The target was Immunity protein 50.

Target sequence: MKNWNDLDGSIFFNKIFSQPIEIGKAYIHSLGIENDQPSFGIGFDIPDFPDVLPEKWKNKGYNTCRIALSCSEISNLKIVNLPRRDIFRINIKRENGYFFLSANSKNASMELKAKWLSMKGPTVYINSPEPGDHNWADNTL

Starting binder sequence: SEELKEFIKKNIEIMKMSDEEFIEKMDDIKLYLDYVEEKVDEYERTGGEDVKELIREARTQLKQAQRKYNDRKELYENFEGDN

Co-folded model of the target and the binder:
């Protein structure tokens, strides 16, 4: 899959961006596991910010866009390390009716297989990052 | 039971539904999922050992469809209420 816009649940994401947004860099801020479903959730910020704003988001000072991935009927979940400030590169492949998700940073990785994968959000907020936080220029992967 | 197999099949169809179709049919989907939950609850109380695995699968598929419904309902309300 090439763009965030290609995901199930992206209908409103498609309305707030005038151009397709490639799947790539993510600042991951939360992971959720429901092992008895089984399901996995990834909450993150992307470097892109909406250019077609809903009226209620205009003139509020919002500067960061947040989305999540909701994965269901998962298997082969692997998580190596949990660094707090890394930029991950996300990759999503669809093959044989399944989704294969990976996220990699310089210090961490995760991967899983899912039957169902969808987007949650988008939302926007005000982020005031400290130096080195949300370093979108990091290309160490 | 053929009824449980039909629930599983239809819940999978709900999971495959496009965003546009899902939003258009959200009220009908809600009514259907409420009906399926009532029926699966009944099967869990009265079902024999021979259908126990099928009941479990029906419950799993129902939970997934209910989660998708709740996510889409929240998304729809947030964006359609913007104007």
């Amino acid at each position: 899959m090439k763009n965030w816009n290609d995901l199930d649940g992206s209908i409103f994401f498609n309305k707030i961006f005038s151009q397709p947004i490639e799947i790539g860099k993510a600042y991951i801020h939360s992971l959720g596991i429901e092992n008895d479903q089984p399901s996995f959730g990834i909450g993150f910020d992307i470097p892109d910010f909406p250019d077609v704003l809903p009226e209620k988001w205009k003139n509020k000072g919002y500067n960061t866009c947040r989305i999540a991935l909701s994965c269901s009927e998962i298997s082969n979940l692997k998580i190596v390390n949990l660094p707090r400030r890394d930029i991950f590169r996300i990759n999503i492949k669809r093959e044989n009716g399944y989704f294969f998700l990976s996220a990699n940073s310089k210090n961490a990785s995760m991967e899983l297989k899912a039957k169902w994968l969808s987007m949650k959000g988008p939302t926007v907020y005000i982020n005031s990052p400290e130096p080195g936080d949300h370093n979108w220029a990091d290309n160490t992967l | 039971s053929e009824e449980l197999k039909e629930f599983i099949k239809k819940n999978i169809e709900i999971m495959k539904m496009s965003d546009e179709e899902f939003i258009e049919k959200m009220d009908d989907i809600k009514l259907y999922l409420d009906y399926v939950e009532e029926k699966v609850d009944e099967y869990e109380r009265t079902g024999g050992e021979d259908v126990k695995e099928l009941i479990r699968e029906a419950r799993t598929q129902l939970k997934q469809a209910q989660r998708k419904y709740n996510d889409r309902k929240e998304l729809y309300e947030n964006f359609e209420g913007d104007n």

All structures and changes in binding described here were computed predictions, not measurements.

## Trial 1: p.Met15Ile

Met15, in the binder's first helix, rested against the target's Trp116. Carrying p.Met15Ile, the binder was predicted to bind far more weakly than the starting design, which remained the reference, meaning the best design so far. The variant could not be placed reliably on the target. Isoleucine is shorter and branches next to the backbone, so it may have been unable to follow the tryptophan ring as flexible methionine did.

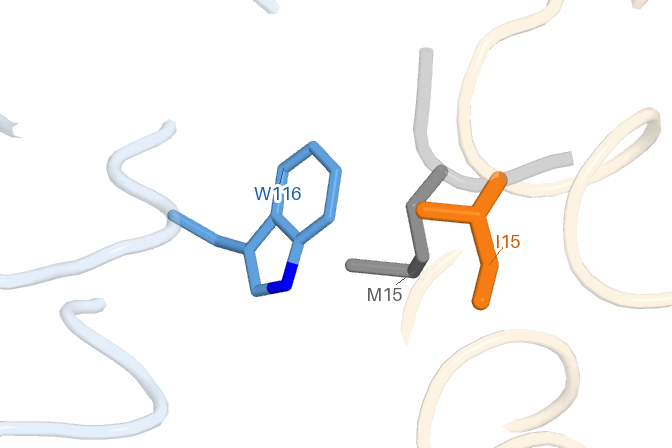
The site of p.Met15Ile beside target Trp116, with the old side chain in gray, the new one in orange and the target in blue. Throughout, dashed lines are the polar contacts of just the one model drawn; the discussion ignores those that don't recur across predictions.

## Trial 2: p.Lys16Val and p.Gln64Lys

Binder Lys16 also lay against target Trp116, while Gln64, in the third helix, touched and hydrogen-bonded to target Glu73. Put simply, the two replacements made the modelled binder stick much less tightly. No dependable binding geometry emerged. Valine may have fallen short of Trp116, and offering Glu73 a positive charge was evidently no guarantee of a gain, though the two effects could not be separated.

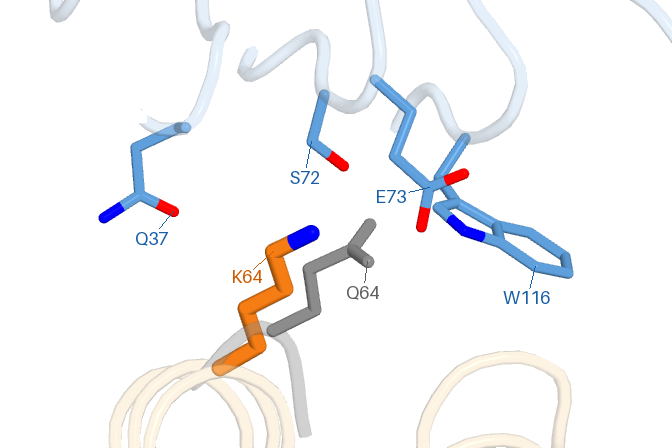
The site of p.Gln64Lys, with target Gln37, Ser72, Glu73 and Trp116.

## Trial 3: p.Glu20Leu and p.Asp71Glu

Glu20, in the binder's second helix, contacted target Ile11, and Asp71, in the third, formed a salt bridge with target Lys120. With both replacements introduced, predicted affinity fell sharply. The new contacts were uncertain. Glutamate kept the charge at position 71, so its extra length, the loss of charge at position 20, or both may have been responsible.

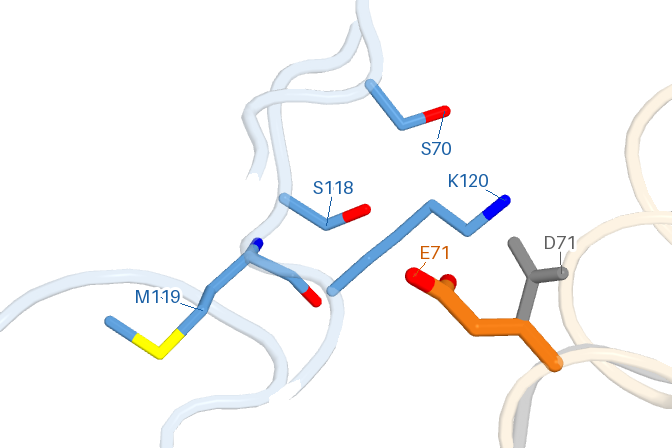
The p.Asp71Glu replacement overlaid on the reference pose, with target Ser70, Ser118, Met119 and Lys120.

## Trial 4: p.Asp19Leu and p.Phe79Met

Asp19, in the binder's second helix, hydrogen-bonded to the backbone of target Gly9, Ser10 and Ile11, despite the like charge of target Asp8 nearby. Phe79, late in the third helix, nestled against target Phe12, Trp57 and Pro122. What this pair produced was far weaker predicted binding, with no trustworthy pose. Leucine's side chain cannot form hydrogen bonds, which offered one explanation, although an aromatic ring was removed at the same time.

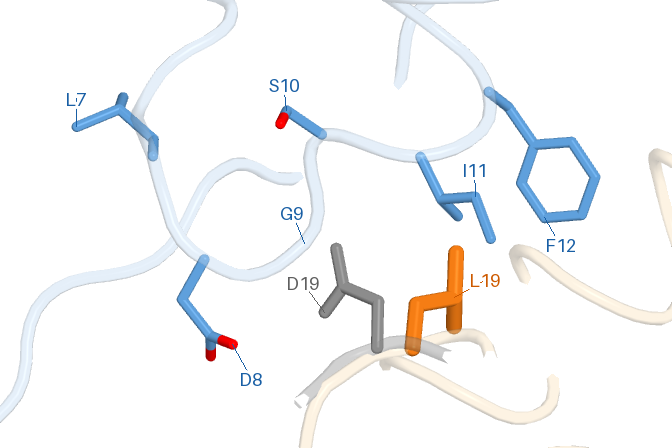
The p.Asp19Leu replacement overlaid on the reference pose, with target residues Leu7 through Phe12.

## Trial 5: p.Asp19Trp

This trial changed only binder Asp19, the partner of the target backbone from Gly9 to Ile11. The p.Asp19Trp variant was expected to bind far more weakly than the reference. Its position on the target was unresolved, but a bulky indole probably could neither fit the same space nor accept the hydrogen bonds that aspartate did.

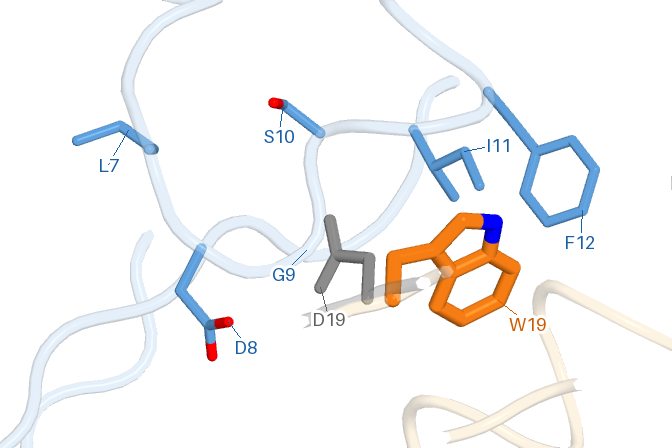
The p.Asp19Trp replacement laid onto the reference pose, near target Asp8, Gly9, Ser10 and Ile11.

## Trial 6: p.Gln64Arg and p.Asp82Tyr

Binder Gln64 hydrogen-bonded to target Glu73. Asp82, in the binder's terminal loop, touched target Pro54 and made a salt bridge with target Lys56. Carrying both replacements, the binder was impaired in predicted binding, and its contacts could not be assigned with confidence. Tyrosine could not have kept the salt bridge, and arginine may have been too long for position 64.

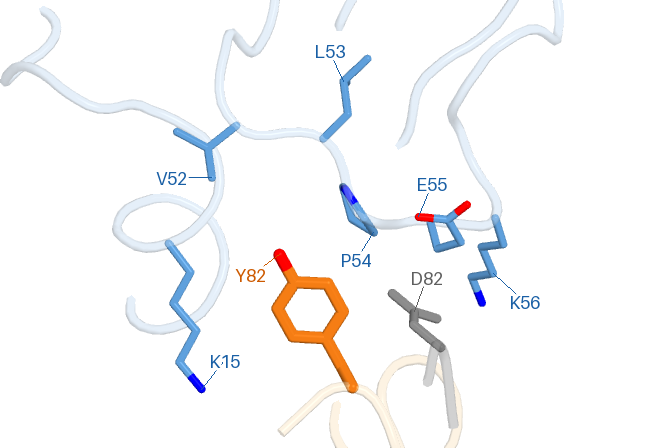
The p.Asp82Tyr replacement laid onto the reference pose, near target Lys15, Pro54, Glu55 and Lys56.

## Trial 7: p.Gln64Asn and p.Tyr76Val

In the binder's third helix, Gln64 leaned on and hydrogen-bonded to target Glu73, while Tyr76 only grazed target Phe12. Put simply, these replacements made the binder stick far more tightly in the prediction. Both were carried forward in the new reference.

Asn64 kept the bond to Glu73, and Val76 still scarcely reached Phe12. Elsewhere, binder Thr60 met Glu73, and binder Arg67 and Asp71 gained hydrogen bonds to target Ser72 and Ser70, respectively. Binder Lys68 and Arg72 lost their salt bridges to target Asp8. The smaller side chains may together have let the helix settle more snugly against the target's strands.

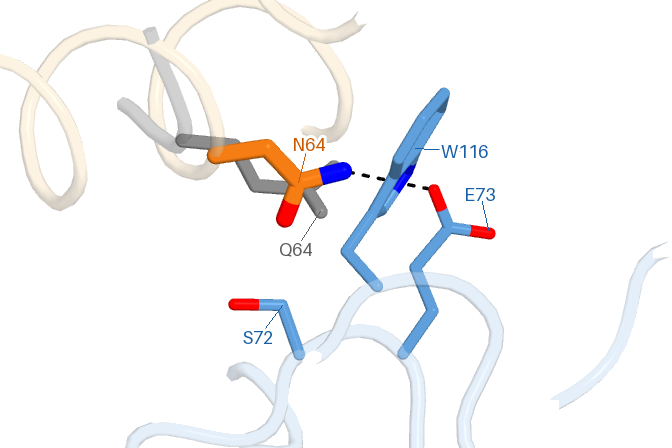
The site of p.Gln64Asn, with target Ser72, Glu73 and Trp116.

## Trial 8: p.Arg72Met and p.Phe79Asp

Binder Arg72 now only brushed target Asp8, Gly9, Ser118 and Met119, whereas binder Phe79 still sat against target Phe12, Trp57 and Pro122. With the two replacements introduced, computed affinity dropped steeply, and no reliable complex emerged. Putting a charged aspartate into a hydrophobic patch was a likely cost, although removing the arginine may also have mattered.

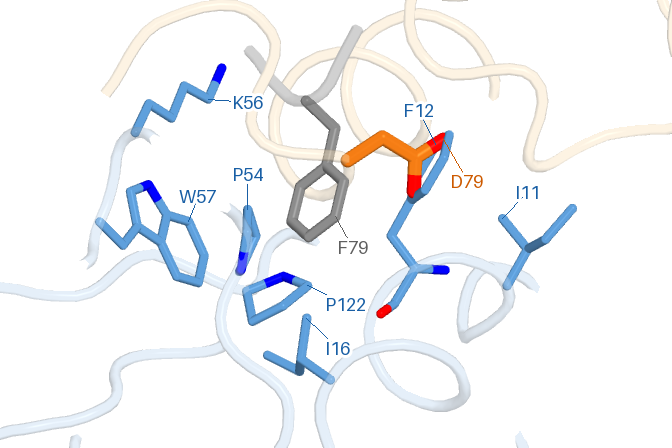
The p.Phe79Asp replacement overlaid on the reference pose, near target Phe12, Ile16, Trp57 and Pro122.

## Trial 9: p.Asp19Asn

Binder Asp19, still bonded to the backbone of target Gly9, Ser10 and Ile11, was exchanged for a neutral residue of similar shape. What p.Asp19Asn produced was much weaker modelled binding.

There was no secure pose to inspect, but bulk could hardly explain this loss. This stretch of the target runs into the start of a helix, where exposed backbone NH groups commonly welcome a negative charge. A need for that carboxylate would fit the leucine and tryptophan results too.

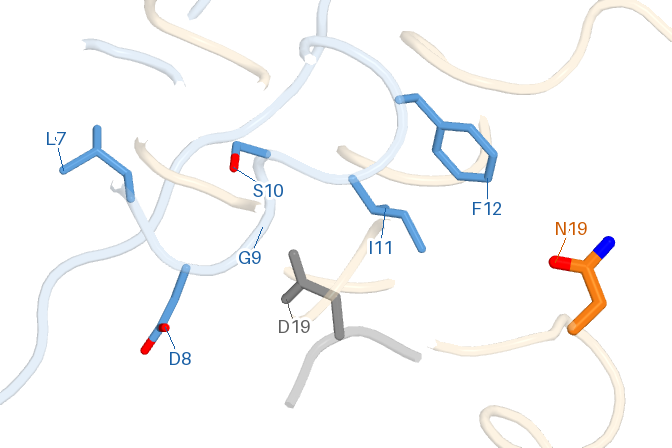
The p.Asp19Asn replacement overlaid on the reference pose, with target residues Leu7 through Phe12.

## Trial 10: p.Gln61Met and p.Asn64Gln

Binder Gln61 and Asn64 both hydrogen-bonded to target Glu73. The variant with methionine at 61 and the starting glutamine at 64 was expected to bind far more weakly than the reference.

Gln64 kept its bond, but Met61 hardly reached Glu73. The contacts that binder Thr60, Arg67 and Asp71 had gained in trial 7 all disappeared. Their coming and going with Asn64 suggested that side-chain length there influenced how the helix sat, though the lost bond at position 61 could also have contributed to the outcome.

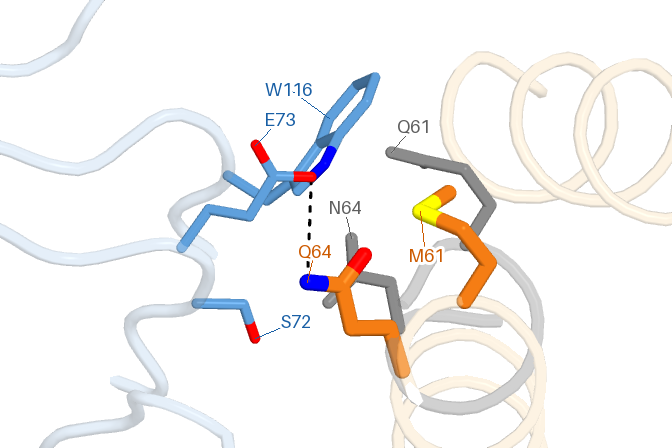
The sites of p.Asn64Gln and p.Gln61Met, with target Ser72, Glu73 and Trp116.

## Trial 11: p.Leu75Gln

Leu75, in the binder's third helix, made nonpolar contact with target Phe12 and Gly121. Carrying p.Leu75Gln, the binder was improved in predicted binding and became the reference.

Gln75 stayed against Phe12, touched target Lys120 and hydrogen-bonded to the backbone of target Gly9, Met119 and Gly121. Its amide probably satisfied polar groups that leucine could only cover. A site next to an aromatic ring can still suit a polar side chain when backbone lines its other walls.

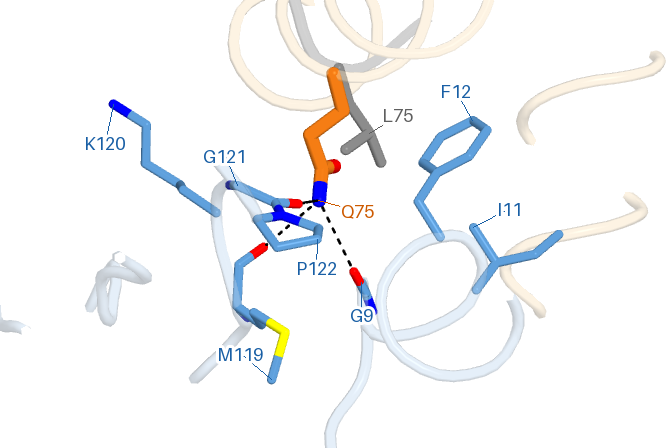
The site of p.Leu75Gln, near target Gly9, Phe12, Met119, Lys120 and Gly121.

## Trial 12: p.Arg67Glu and p.Glu80Tyr

Binder Arg67 hydrogen-bonded to target Gln37 and Ser72 and lay against target Ser39, while binder Glu80 only skimmed target Phe12 and Lys56. With both replacements introduced, predicted affinity held roughly steady, and neither was kept.

Glu67 retained only faint contacts, and a salt bridge from binder Glu74 to target Lys120 vanished, but Tyr80 settled against Phe12. Either the gains and losses cancelled, or none mattered much.

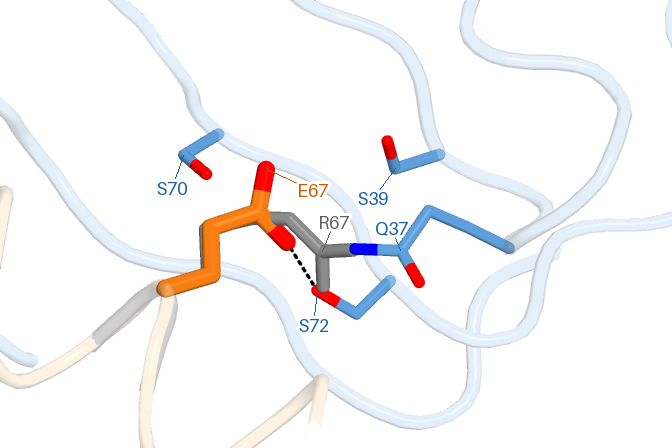
The site of p.Arg67Glu, with target Gln37, Ser39, Ser70 and Ser72.

## Trial 13: p.Asp71Asn

Binder Asp71 hydrogen-bonded to target Ser70 and lay against target Lys120, pairing with its charge. What p.Asp71Asn produced was essentially unaltered binding in the prediction, so the reference stood. Asn71 lost the salt bridge but preserved the hydrogen bond and the packing. Charge thus seemed dispensable here, in contrast to the same exchange at position 19.

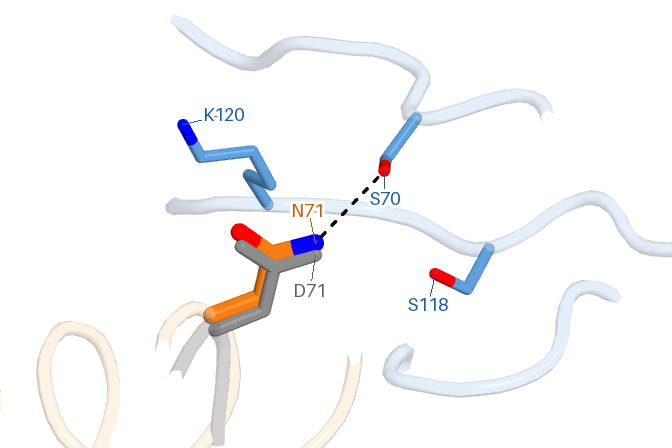
The site of p.Asp71Asn, with target Ser70, Ser118 and Lys120.

## Trial 14: p.Asp19Gly and p.Phe79Ala

Binder Asp19 held the target backbone at Gly9 to Ile11. Binder Phe79 by now contacted target Phe12, Lys15, Ile16, Pro54 and Trp57, with a backbone hydrogen bond to target Lys56. The double variant was expected to bind more weakly than the reference.

Gly19 lost the hydrogen bonds, and Ala79 reached only Phe12. Binder Ile23 also lost contact with target Ile11, as did binder Gln75 with target Lys120. Trimming both side chains probably loosened neighboring parts of the interface as well.

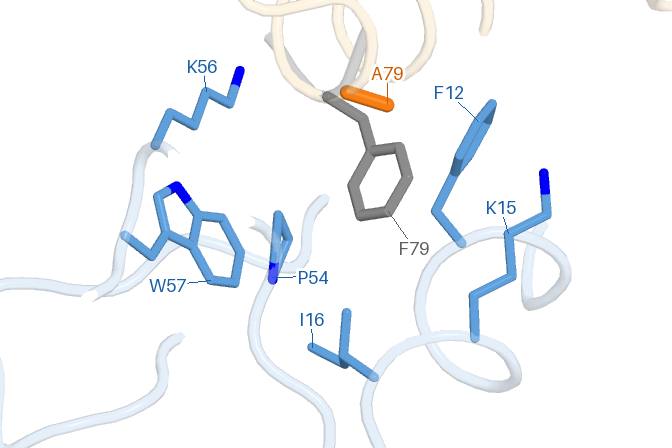
The site of p.Phe79Ala, with target Phe12, Lys15, Ile16, Pro54, Lys56 and Trp57.

## Trial 15: p.Arg67Leu and p.Val76Met

Binder Arg67 bonded to target Gln37 and Ser72, and binder Val76 now rested on target Phe12. Carrying both replacements, the binder was about unchanged in computed binding, and the reference was retained.

Leu67 gave up those bonds, while Met76 stayed on Phe12. Binder Gln75 gained packing against target Gly121, but target Glu73 lost its bond to binder Gln61 and had the like charge of binder Glu57 nearby. As in trial 12, the arginine's bonds appeared to be optional.

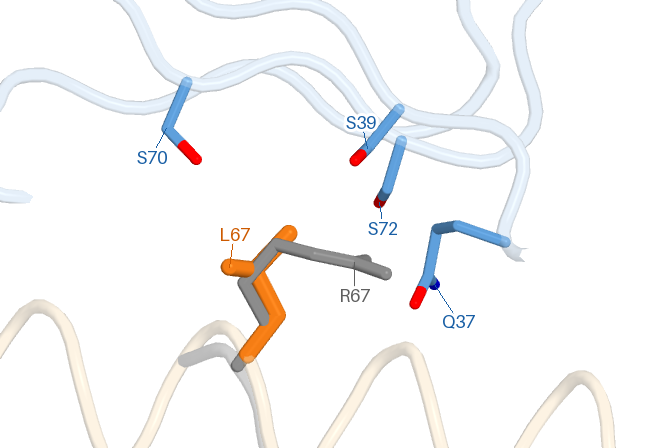
The site of p.Arg67Leu, with target Gln37, Ser39, Ser70 and Ser72.

## Trial 16: p.Lys63Ser and p.Phe79Met

Binder Lys63 made only glancing contact with target Gln37, while binder Phe79 filled the patch around target Phe12 and Trp57. Put simply, the pair left the modelled binder sticking about as before, and it was not carried forward.

Ser63 gained a hydrogen bond to Gln37. Met79 covered less of the patch but kept Phe12, Trp57 and the backbone bond to target Lys56. Methionine seemed a workable hydrophobic substitute, although the serine may have offset a small loss.

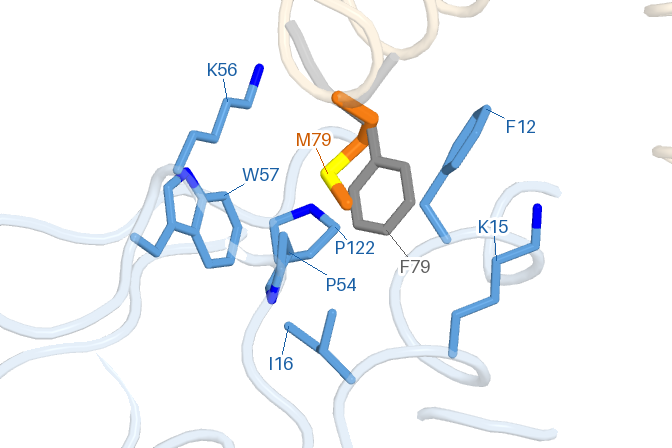
The site of p.Phe79Met, near target Phe12, Lys15, Ile16, Pro54, Lys56 and Trp57.

## Trial 17: p.Ile12Val

Ile12, in the binder's first helix, lay against target Trp116. The p.Ile12Val variant was expected to bind on par with the reference, which stayed in place. Val12 still met the ring, suggesting that isoleucine's extra carbon contributed little.

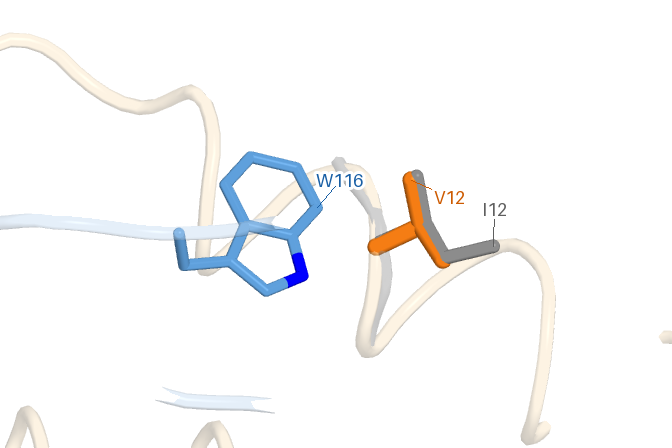
The site of p.Ile12Val beside target Trp116.

## The resulting design

The best design in the series came from trial 11 and carried p.Gln64Asn, p.Leu75Gln and p.Tyr76Val. It was predicted to bind far better than the starting design, with a confidently modelled interface.

Final binder sequence: SEELKEFIKKNIEIMKMSDEEFIEKMDDIKLYLDYVEEKVDEYERTGGEDVKELIREARTQLKNAQRKYNDRKEQVENFEGDN

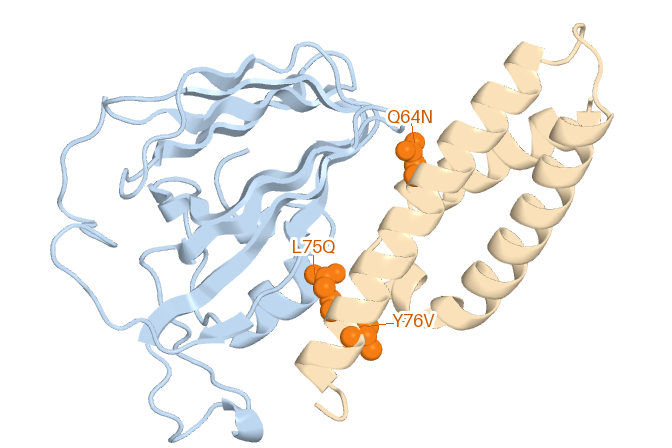
The whole final complex, with the target in pale blue, the binder in pale orange and the side chains that differ from the start as orange spheres.

## What this target wants from a binder

The predictions favored polar side chains matched to the target's exposed backbone: aspartate at binder position 19, facing Gly9 to Ile11, and glutamine at 75, reaching Gly9, Met119 and Gly121. Near target Glu73, they favored binder Gln61 with the short Asn64, which was always accompanied by a residue smaller than tyrosine at 76.

They also favored hydrophobic cover for two patches. Target Trp116 was served by binder Met15, alongside Lys16 and either isoleucine or valine at 12. Target Phe12 and Trp57 suited a large nonpolar residue at binder position 79, either phenylalanine or, in one paired trial, methionine. Charge appeared less important at binder position 67, and at 71, where asparagine served as well as aspartate.

The clearest things to avoid, by these predictions, were replacing binder Asp19, even with asparagine, and putting isoleucine at 15. Long side chains at 64 and alanine or aspartate at 79 also looked unfavorable, though that evidence came only from paired replacements.